Mutating a nanobody against an OmpR/PhoB-type domain

The starting design is a nanobody set against an OmpR/PhoB-type domain-containing protein from Massilia. Its CDR3 loop lies along a target strand, while CDR1, CDR2 and a little framework meet the neighbouring loops and strand. All structures and outcomes here are computed predictions, untested by experiment.

Target sequence: MMGTMTRDERAGYTLSFADFDIEPRLRRLSRGGAVVRIGARAFDILWLLAEAPGQVLEHRYLLERAWAGRVVGEANLRVQIAALRRALDVEGVERYILNVPGRGYLLTAAVVRR

Starting nanobody: QVQLVESGGGSVQAGGSLRLSCAASGYTNSIYYSAWFRQAPGKGDERVAVIISSNGATNYADSVKGRFTISQDNAKNTVYLQMNSLKPEDTALYYCASGEEIGPGDLRLNWGQGTQVTVSS

Predicted structure:
Amino acid sequence: MMGTMTRDERAGYTLSFADFDIEPRLRRLSRGGAVVRIGARAFDILWLLAEAPGQVLEHRYLLERAWAGRVVGEANLRVQIAALRRALDVEGVERYILNVPGRGYLLTAAVVRR
Amino acid sequence: QVQLVESGGGSVQAGGSLRLSCAASGYTNSIYYSAWFRQAPGKGDERVAVIISSNGATNYADSVKGRFTISQDNAKNTVYLQMNSLKPEDTALYYCASGEEIGPGDLRLNWGQGTQVTVSS
Repeated sequence: MMGTMTRDERAGYTLSFADFDIEPRLRRLSRGGAVVRIGARAFDILWLLAEAPGQVLEHRYLLERAWAGRVVGEANLRVQIAALRRALDVEGVERYILNVPGRGYLLTAAVVRR
Repeated sequence: QVQLVESGGGSVQAGGSLRLSCAASGYTNSIYYSAWFRQAPGKGDERVAVIISSNGATNYADSVKGRFTISQDNAKNTVYLQMNSLKPEDTALYYCASGEEIGPGDLRLNWGQGTQVTVSS
């Protein structure tokens, strides 16, 4: 669970970019209607990034929010980012999740809330 | 060293329009990300608009959607923000950022100093 839940999150909204849909209430990621399976931490990170597209989210912020106050190192974040990159980039050429060295990560896509 | 210079700010009455420019120089790598931010007096920074250079995708803050348009001219290394139907709430220091690709999937962010926009009622 991310550390914060809004009124909109309880109502079952969708965040969409490219042919991906993120449904936070269902904790579901899909591509073209087909379920894409990723771990719970990777999903939480993607959700955080998609709520703030184009914004660099700091390493510490992501660790604190996605791991709900558990003390974990940046290696855990890197593992989850690698998993997200594989899930979002089937052929190794997509650049949706970008790194800003020493800072954090961002989602480089137009995201529509529905 | 990349430098970003904003221009086009100024004072305008509510309902008016302004066009901001962000001219970039010193690039040695591709730019994949450009954004406009603003900082109103006594408030934190707000991301106003984003454009992804490679595919033209854009995203806007809800507060400006339908009124502001981000665009780019890659030949001039310049990003624009067209601001229409301005409101007093849009009064802020506007500044740009660019993401220079320094490796596969790695960006270096560069920041401008900003240009003031003041909207009077």

Numbering runs sequentially along each chain, not by an antibody scheme. In CDR3, binder Gly105 and Leu107 form backbone hydrogen bonds with target Asn99, and binder Glu101 makes a salt bridge with target Arg95. In CDR2, binder Ile52, Ala57 and Asn59 rest against target Thr108, Ala110 and Pro53, respectively. Each round is compared with the baseline, the best design so far.

Round 1 makes Pro104→Val in the binder's CDR3, where the proline has no lasting target contact. The predicted outcome for binding is a decline. The variant cannot be placed reliably, and lost contacts offer no explanation, so the starting design remains the baseline.

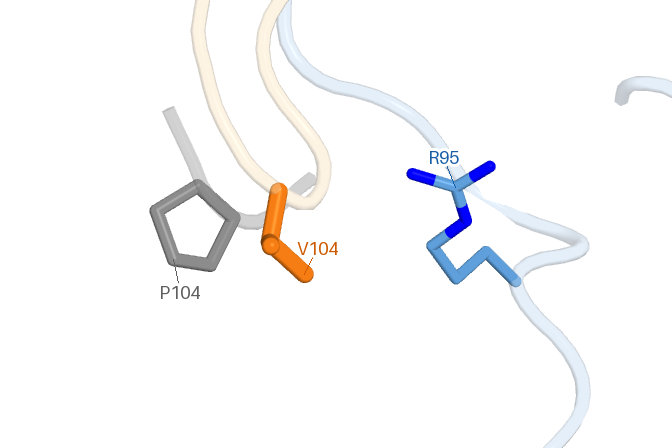
Pro104→Val near target Arg95, with the old side chain gray, the new one orange and the target blue. Only one of the repeated predictions is pictured each time, with dashes for its possible hydrogen bonds; the description keeps to bonds found in a majority of the models.

Round 2 tries Thr58→Leu in CDR2, where the threonine only grazes target Ala110. The calculation suggests better binding, and Leu58 is carried forward. The leucine grazes Ala110 just as lightly, so the contacts do not explain the gain.

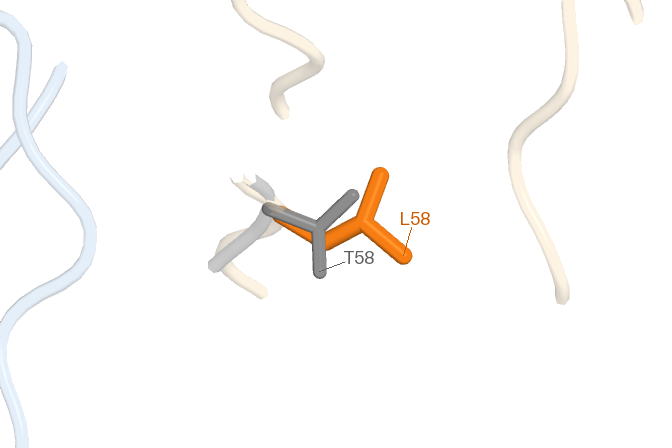
Thr58→Leu, with no target residue near enough to draw.

Round 3 pairs Asn59→Arg with Leu107→Ile. Binder Asn59 rests on target Pro53 and hydrogen-bonds to the backbone of Ala109 and Val111, while binder Leu107 touches target Leu98, Val100 and Leu106 and pairs with Asn99. The predicted verdict is greatly reduced binding, and both are dropped. No dependable pose emerges. A long, charged arginine may fit these loops poorly, though this round cannot separate the mutations.

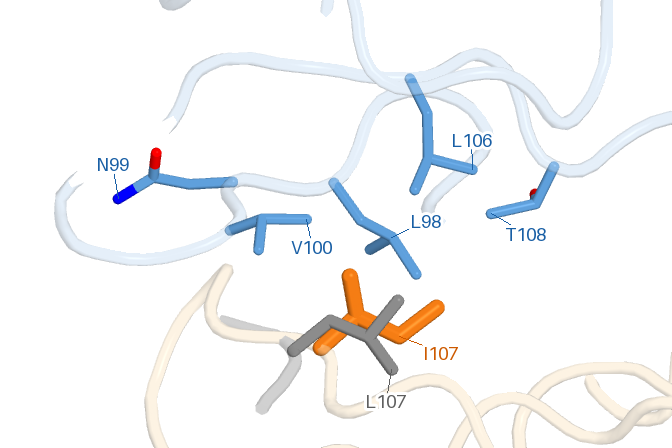
Leu107→Ile among target Leu98, Asn99, Val100 and Leu106.

Round 4 combines Asn59→Asp, at that same loop contact, with Gly105→Ala, where the binder's backbone hydrogen-bonds to target Arg85 and Asn99. Against the baseline, predicted binding is far weaker, so neither is kept. The pose is uncertain. Aspartate lacks asparagine's side-chain hydrogen-bond donor, which could matter, but the alanine may also contribute.

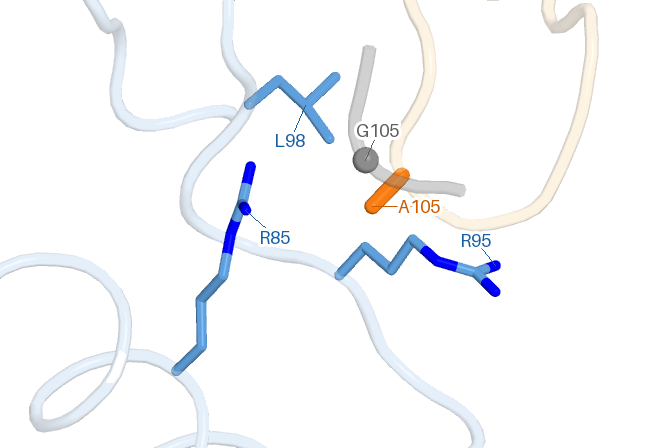
Gly105→Ala laid onto the earlier design's pose, near target Arg85, Arg95 and Leu98.

Round 5 makes Leu58→Tyr and Asn59→His, replacing the binder residues that brush target Ala110 and lean on Pro53. With both in place, the nanobody is predicted to bind more loosely, and the baseline stands. Without a trustworthy pose, the cause stays open.

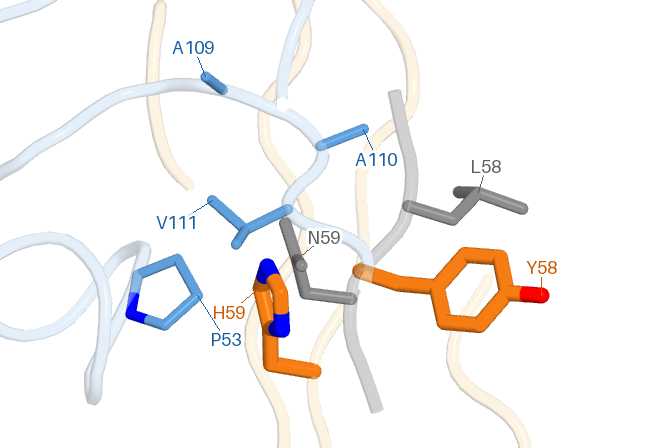
Leu58→Tyr and Asn59→His beside target Pro53, Ala109, Ala110 and Val111.

Round 6 introduces Asp106→Arg in CDR3, where the aspartate hydrogen-bonds to target Asn99 and lies against Pro101. The computed outcome is a steep decline in binding, so Asp106 stays. The variant has no settled position. Arginine probably disrupts the hydrogen bond, and its positive charge may be unwelcome at a site already rich in arginines.

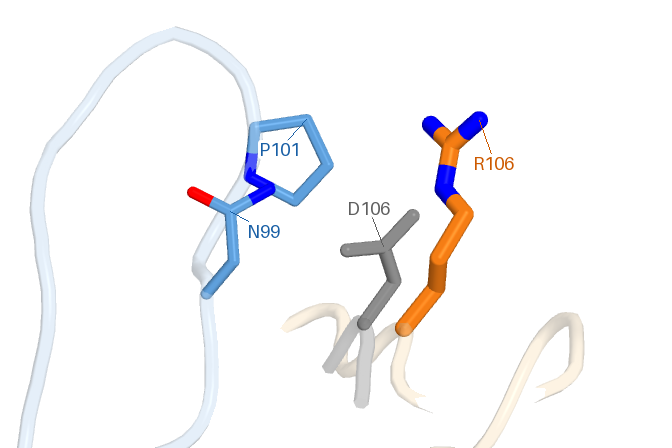
Asp106→Arg laid onto the earlier design's pose, with target Asn99 and Pro101.

Round 7 tests Tyr32→Leu in CDR1, where the tyrosine sits against target Leu98. Modelling suggests better binding, and Leu32 joins the baseline. The leucine makes no consistent target contact, so the interface gives no direct reason for the gain.

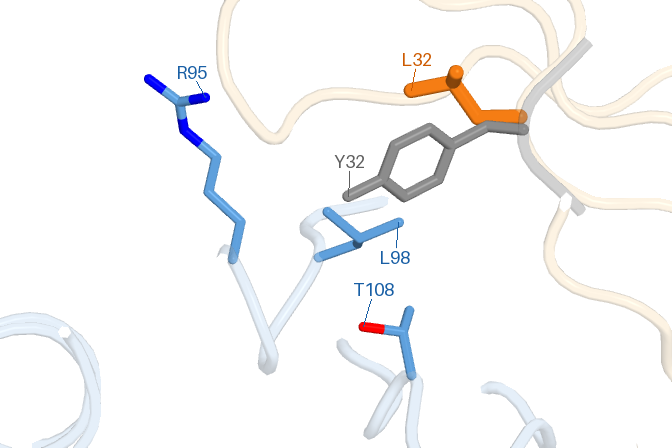
Tyr32→Leu near target Arg95, Leu98 and Thr108.

Round 8 brings Asn55→Leu and Ala57→Ile to CDR2. The asparagine skims target Glu94 and Thr108, and the alanine rests on Ala110. The modelled verdict is sharply reduced binding, and the pair is discarded. No clear pose results; the bulkier isoleucine might crowd the target loop, or the polar asparagine might be missed.

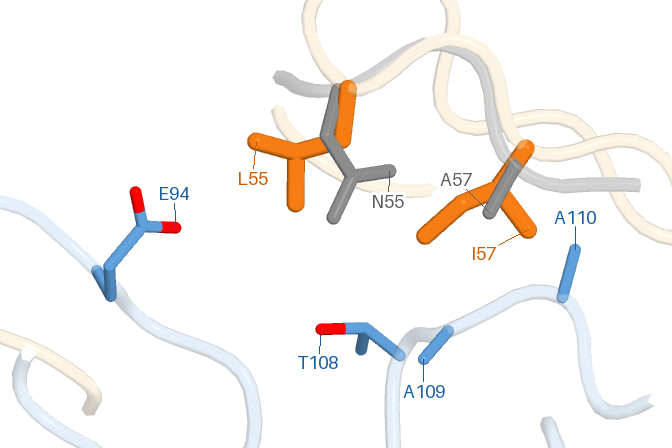
Asn55→Leu and Ala57→Ile beside target Glu94, Thr108, Ala109 and Ala110.

Round 9 joins Asn59→Phe with Leu107→Ile. In this baseline, binder Asn59 touches target Pro53 and bonds to the backbone of Ala109, while binder Leu107 touches target Leu98 and Leu106. Predicted binding is stronger than the baseline's, and both are carried forward.

Binder Phe59 spreads across target Pro53, Gly54, Ala109 and Ala110, and Ile107 meets target Leu98 and Val100 while keeping the backbone bond to Asn99. Binder Leu32 now reaches target Leu98. Meanwhile, binder Tyr33 and Arg47 lose their hydrogen bonds to the target backbone at Gly54 and Pro53, and binder Val50 leaves Gly54. Proline, glycine and alanine offer a largely nonpolar surface, and covering it with a ring plausibly outweighs those losses. Since Ile107 also appears in round 3, the contrast points toward position 59, although the baselines differ.

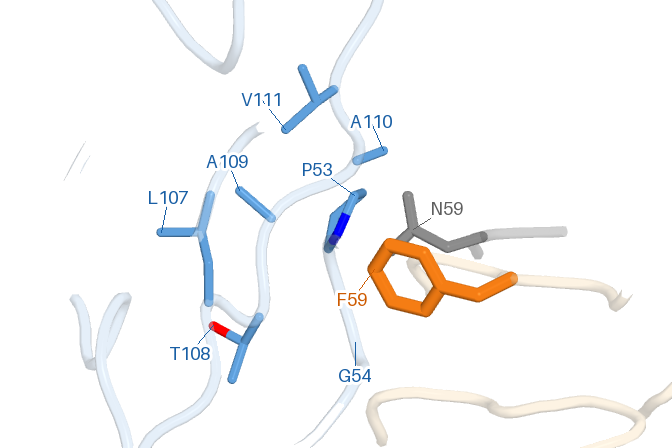
Asn59→Phe with target Pro53, Gly54, Ala109 and Ala110.

Round 10 makes Leu32→Phe and Phe59→Tyr, altering the binder's contacts with target Leu98 and the patch around Pro53. So changed, the nanobody is expected to bind much more loosely, and neither mutation is kept. Its placement is unresolved. The tyrosine hydroxyl may be costly to bury, or the ring at position 32 may share the blame.

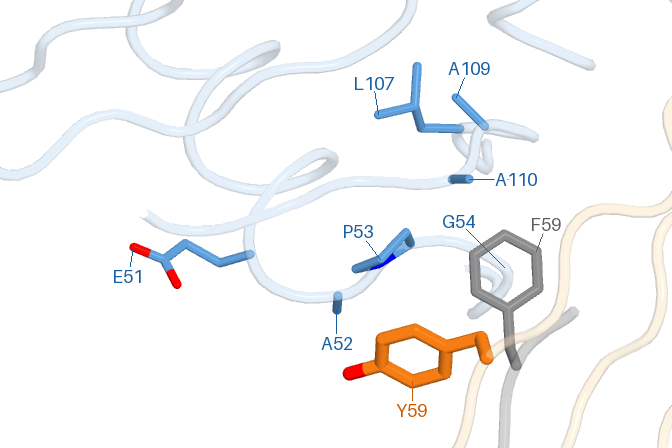
Phe59→Tyr near target Glu51, Pro53, Gly54 and Ala110.

Round 11 tries Ile52→Leu in CDR2, where the isoleucine lies against target Thr108. The predicted result is a decline in binding, so Ile52 remains. Leucine still meets Thr108, but binder Phe59 loses target Ala110. Moving the side chain's branch point seems to disturb the packing nearby.

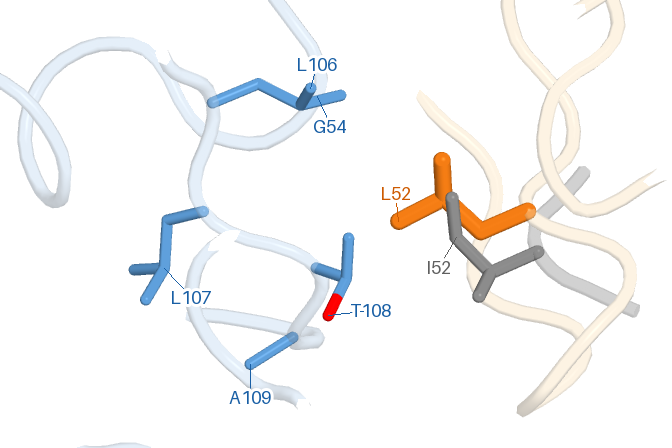
Ile52→Leu near target Gly54, Leu106 and Thr108.

Round 12 couples Phe59→Ser with Ile107→Tyr, replacing the binder's ring over target Pro53 and its contact with Leu98 and Val100. The calculation suggests much poorer binding, and the baseline is unchanged. There is no reliable pose, but serine would cover little of the patch, and tyrosine may be too large beside the strand.

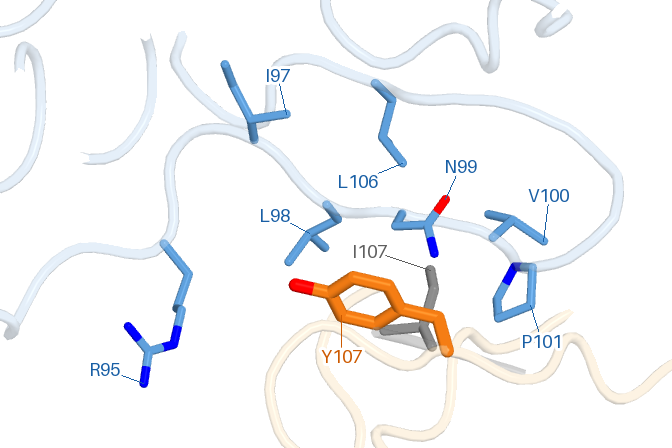
Ile107→Tyr laid onto the earlier design's pose, by target Leu98, Asn99 and Val100.

Round 13 makes Phe59→Asp, on the same patch, and Asp106→Ile, where the binder hydrogen-bonds to target Asn99. The computed verdict is greatly reduced binding, and both are set aside. No convincing arrangement appears. A charge on the nonpolar patch and the loss of a polar partner for Asn99 are both plausible causes.

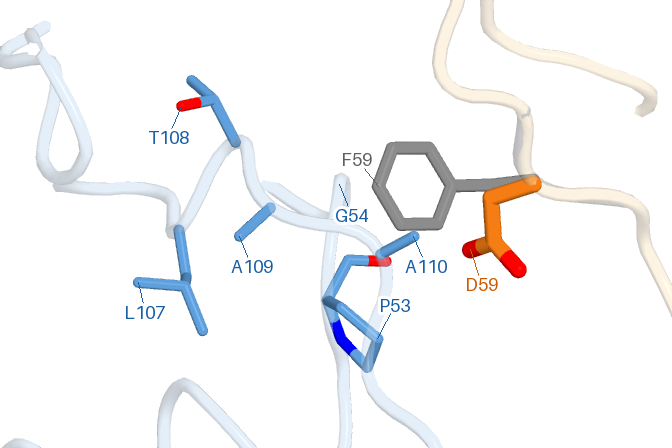
Phe59→Asp laid onto the earlier design's pose, with target Pro53, Gly54, Ala109 and Ala110.

Round 14 combines Pro104→Val and Gly105→Phe in CDR3. The proline now brushes target Arg95, and the glycine's backbone bonds to Arg85 and Asn99. Compared with the baseline, modelled binding is stronger, and both are adopted.

The backbone of binder Val104 hydrogen-bonds to target Arg95. Binder Phe105 lies against target Arg85 and Arg95, keeping the bond to Asn99 but losing the one to Arg85, and binder Leu32 parts from target Leu98. Aromatic rings often stack well against arginine, which may explain the gain. Val104 alone fares worse in round 1, on an earlier baseline, so any benefit from it appears to depend on its surroundings.

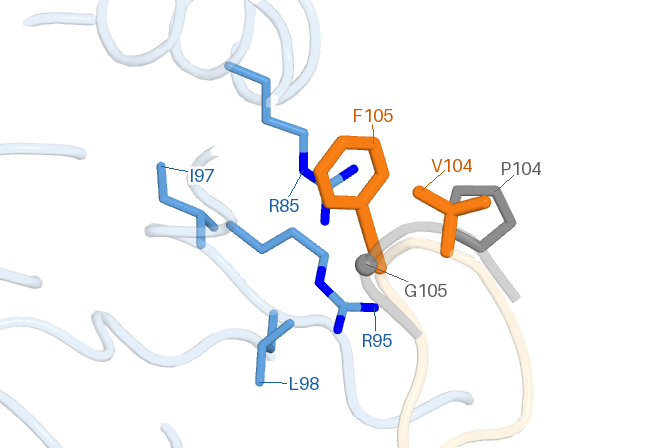
Pro104→Val and Gly105→Phe with target Arg85, Arg95, Ile97 and Leu98.

Round 15 tests Ser54→Leu in CDR2, where the serine has no persistent target contact. With this mutation, the nanobody is predicted to bind more tightly, and Leu54 is kept. It reaches target Arg95, probably adding nonpolar contact that serine is too short to make.

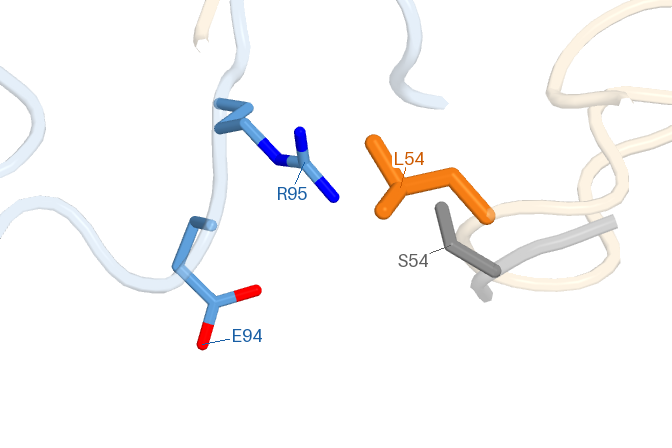
Ser54→Leu beside target Glu94 and Arg95.

Round 16 makes Asn55→Val, where the binder's asparagine now hydrogen-bonds to the backbone of target Thr108. The predicted outcome is a decline in binding, and Asn55 stays. Valine only grazes Thr108, and its side chain cannot hydrogen-bond, which likely accounts for the loss.

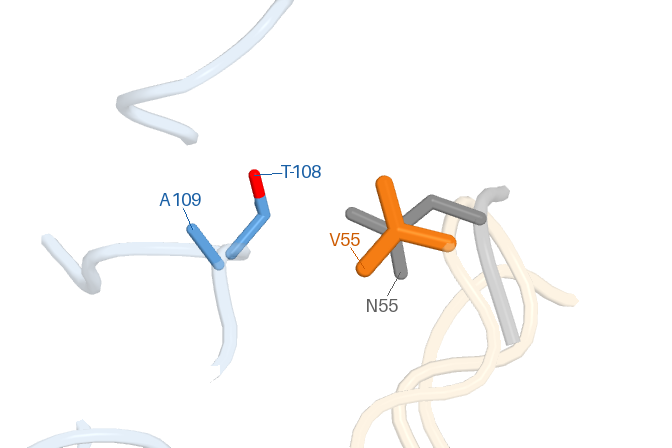
Asn55→Val beside target Thr108 and Ala109.

The best design overall comes from round 15 and carries Tyr32→Leu, Ser54→Leu, Thr58→Leu, Asn59→Phe, Pro104→Val, Gly105→Phe and Leu107→Ile. It is predicted to bind far better than the start, with a confidently modelled interface.

Final nanobody: QVQLVESGGGSVQAGGSLRLSCAASGYTNSILYSAWFRQAPGKGDERVAVIISLNGALFYADSVKGRFTISQDNAKNTVYLQMNSLKPEDTALYYCASGEEIGVFDIRLNWGQGTQVTVSS

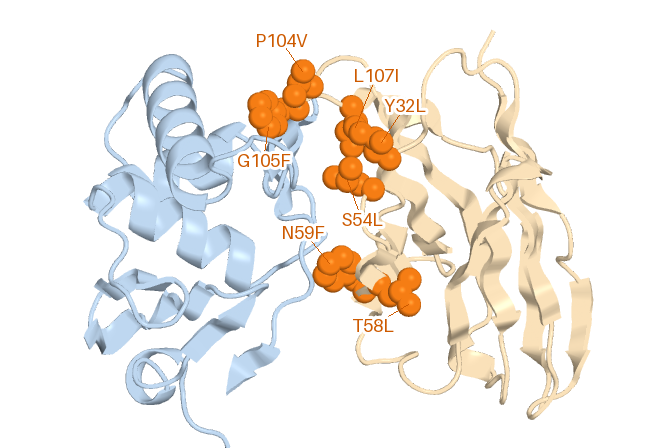
The final complex, with the target pale blue, the binder pale orange and the side chains that differ from the start as orange spheres.

Against this target, the predictions favor a CDR3 that pairs its backbone with target Asn99 through binder positions 105 and 107. Around that anchor they favor aspartate at 106 for Asn99, and an aliphatic residue such as isoleucine at 107 for target Leu98 and Val100. Target Arg95 is best surrounded, with a salt bridge from binder Glu101, a backbone bond from Val104, and packing from Leu54 and Phe105, which also meets target Arg85.

In CDR2, they favor phenylalanine at 59 over target Pro53, Gly54, Ala109 and Ala110, with isoleucine at 52 and a hydrogen-bonding asparagine at 55 for target Thr108. Leucines at binder positions 32 and 58 help for reasons the contacts leave unexplained. The predictions argue against arginine at 106, leucine at 52 and valine at 55. They also disfavor charged or polar replacements at 59, even tyrosine, and bulkier residues at 57 and 107, though that evidence comes only from paired mutations.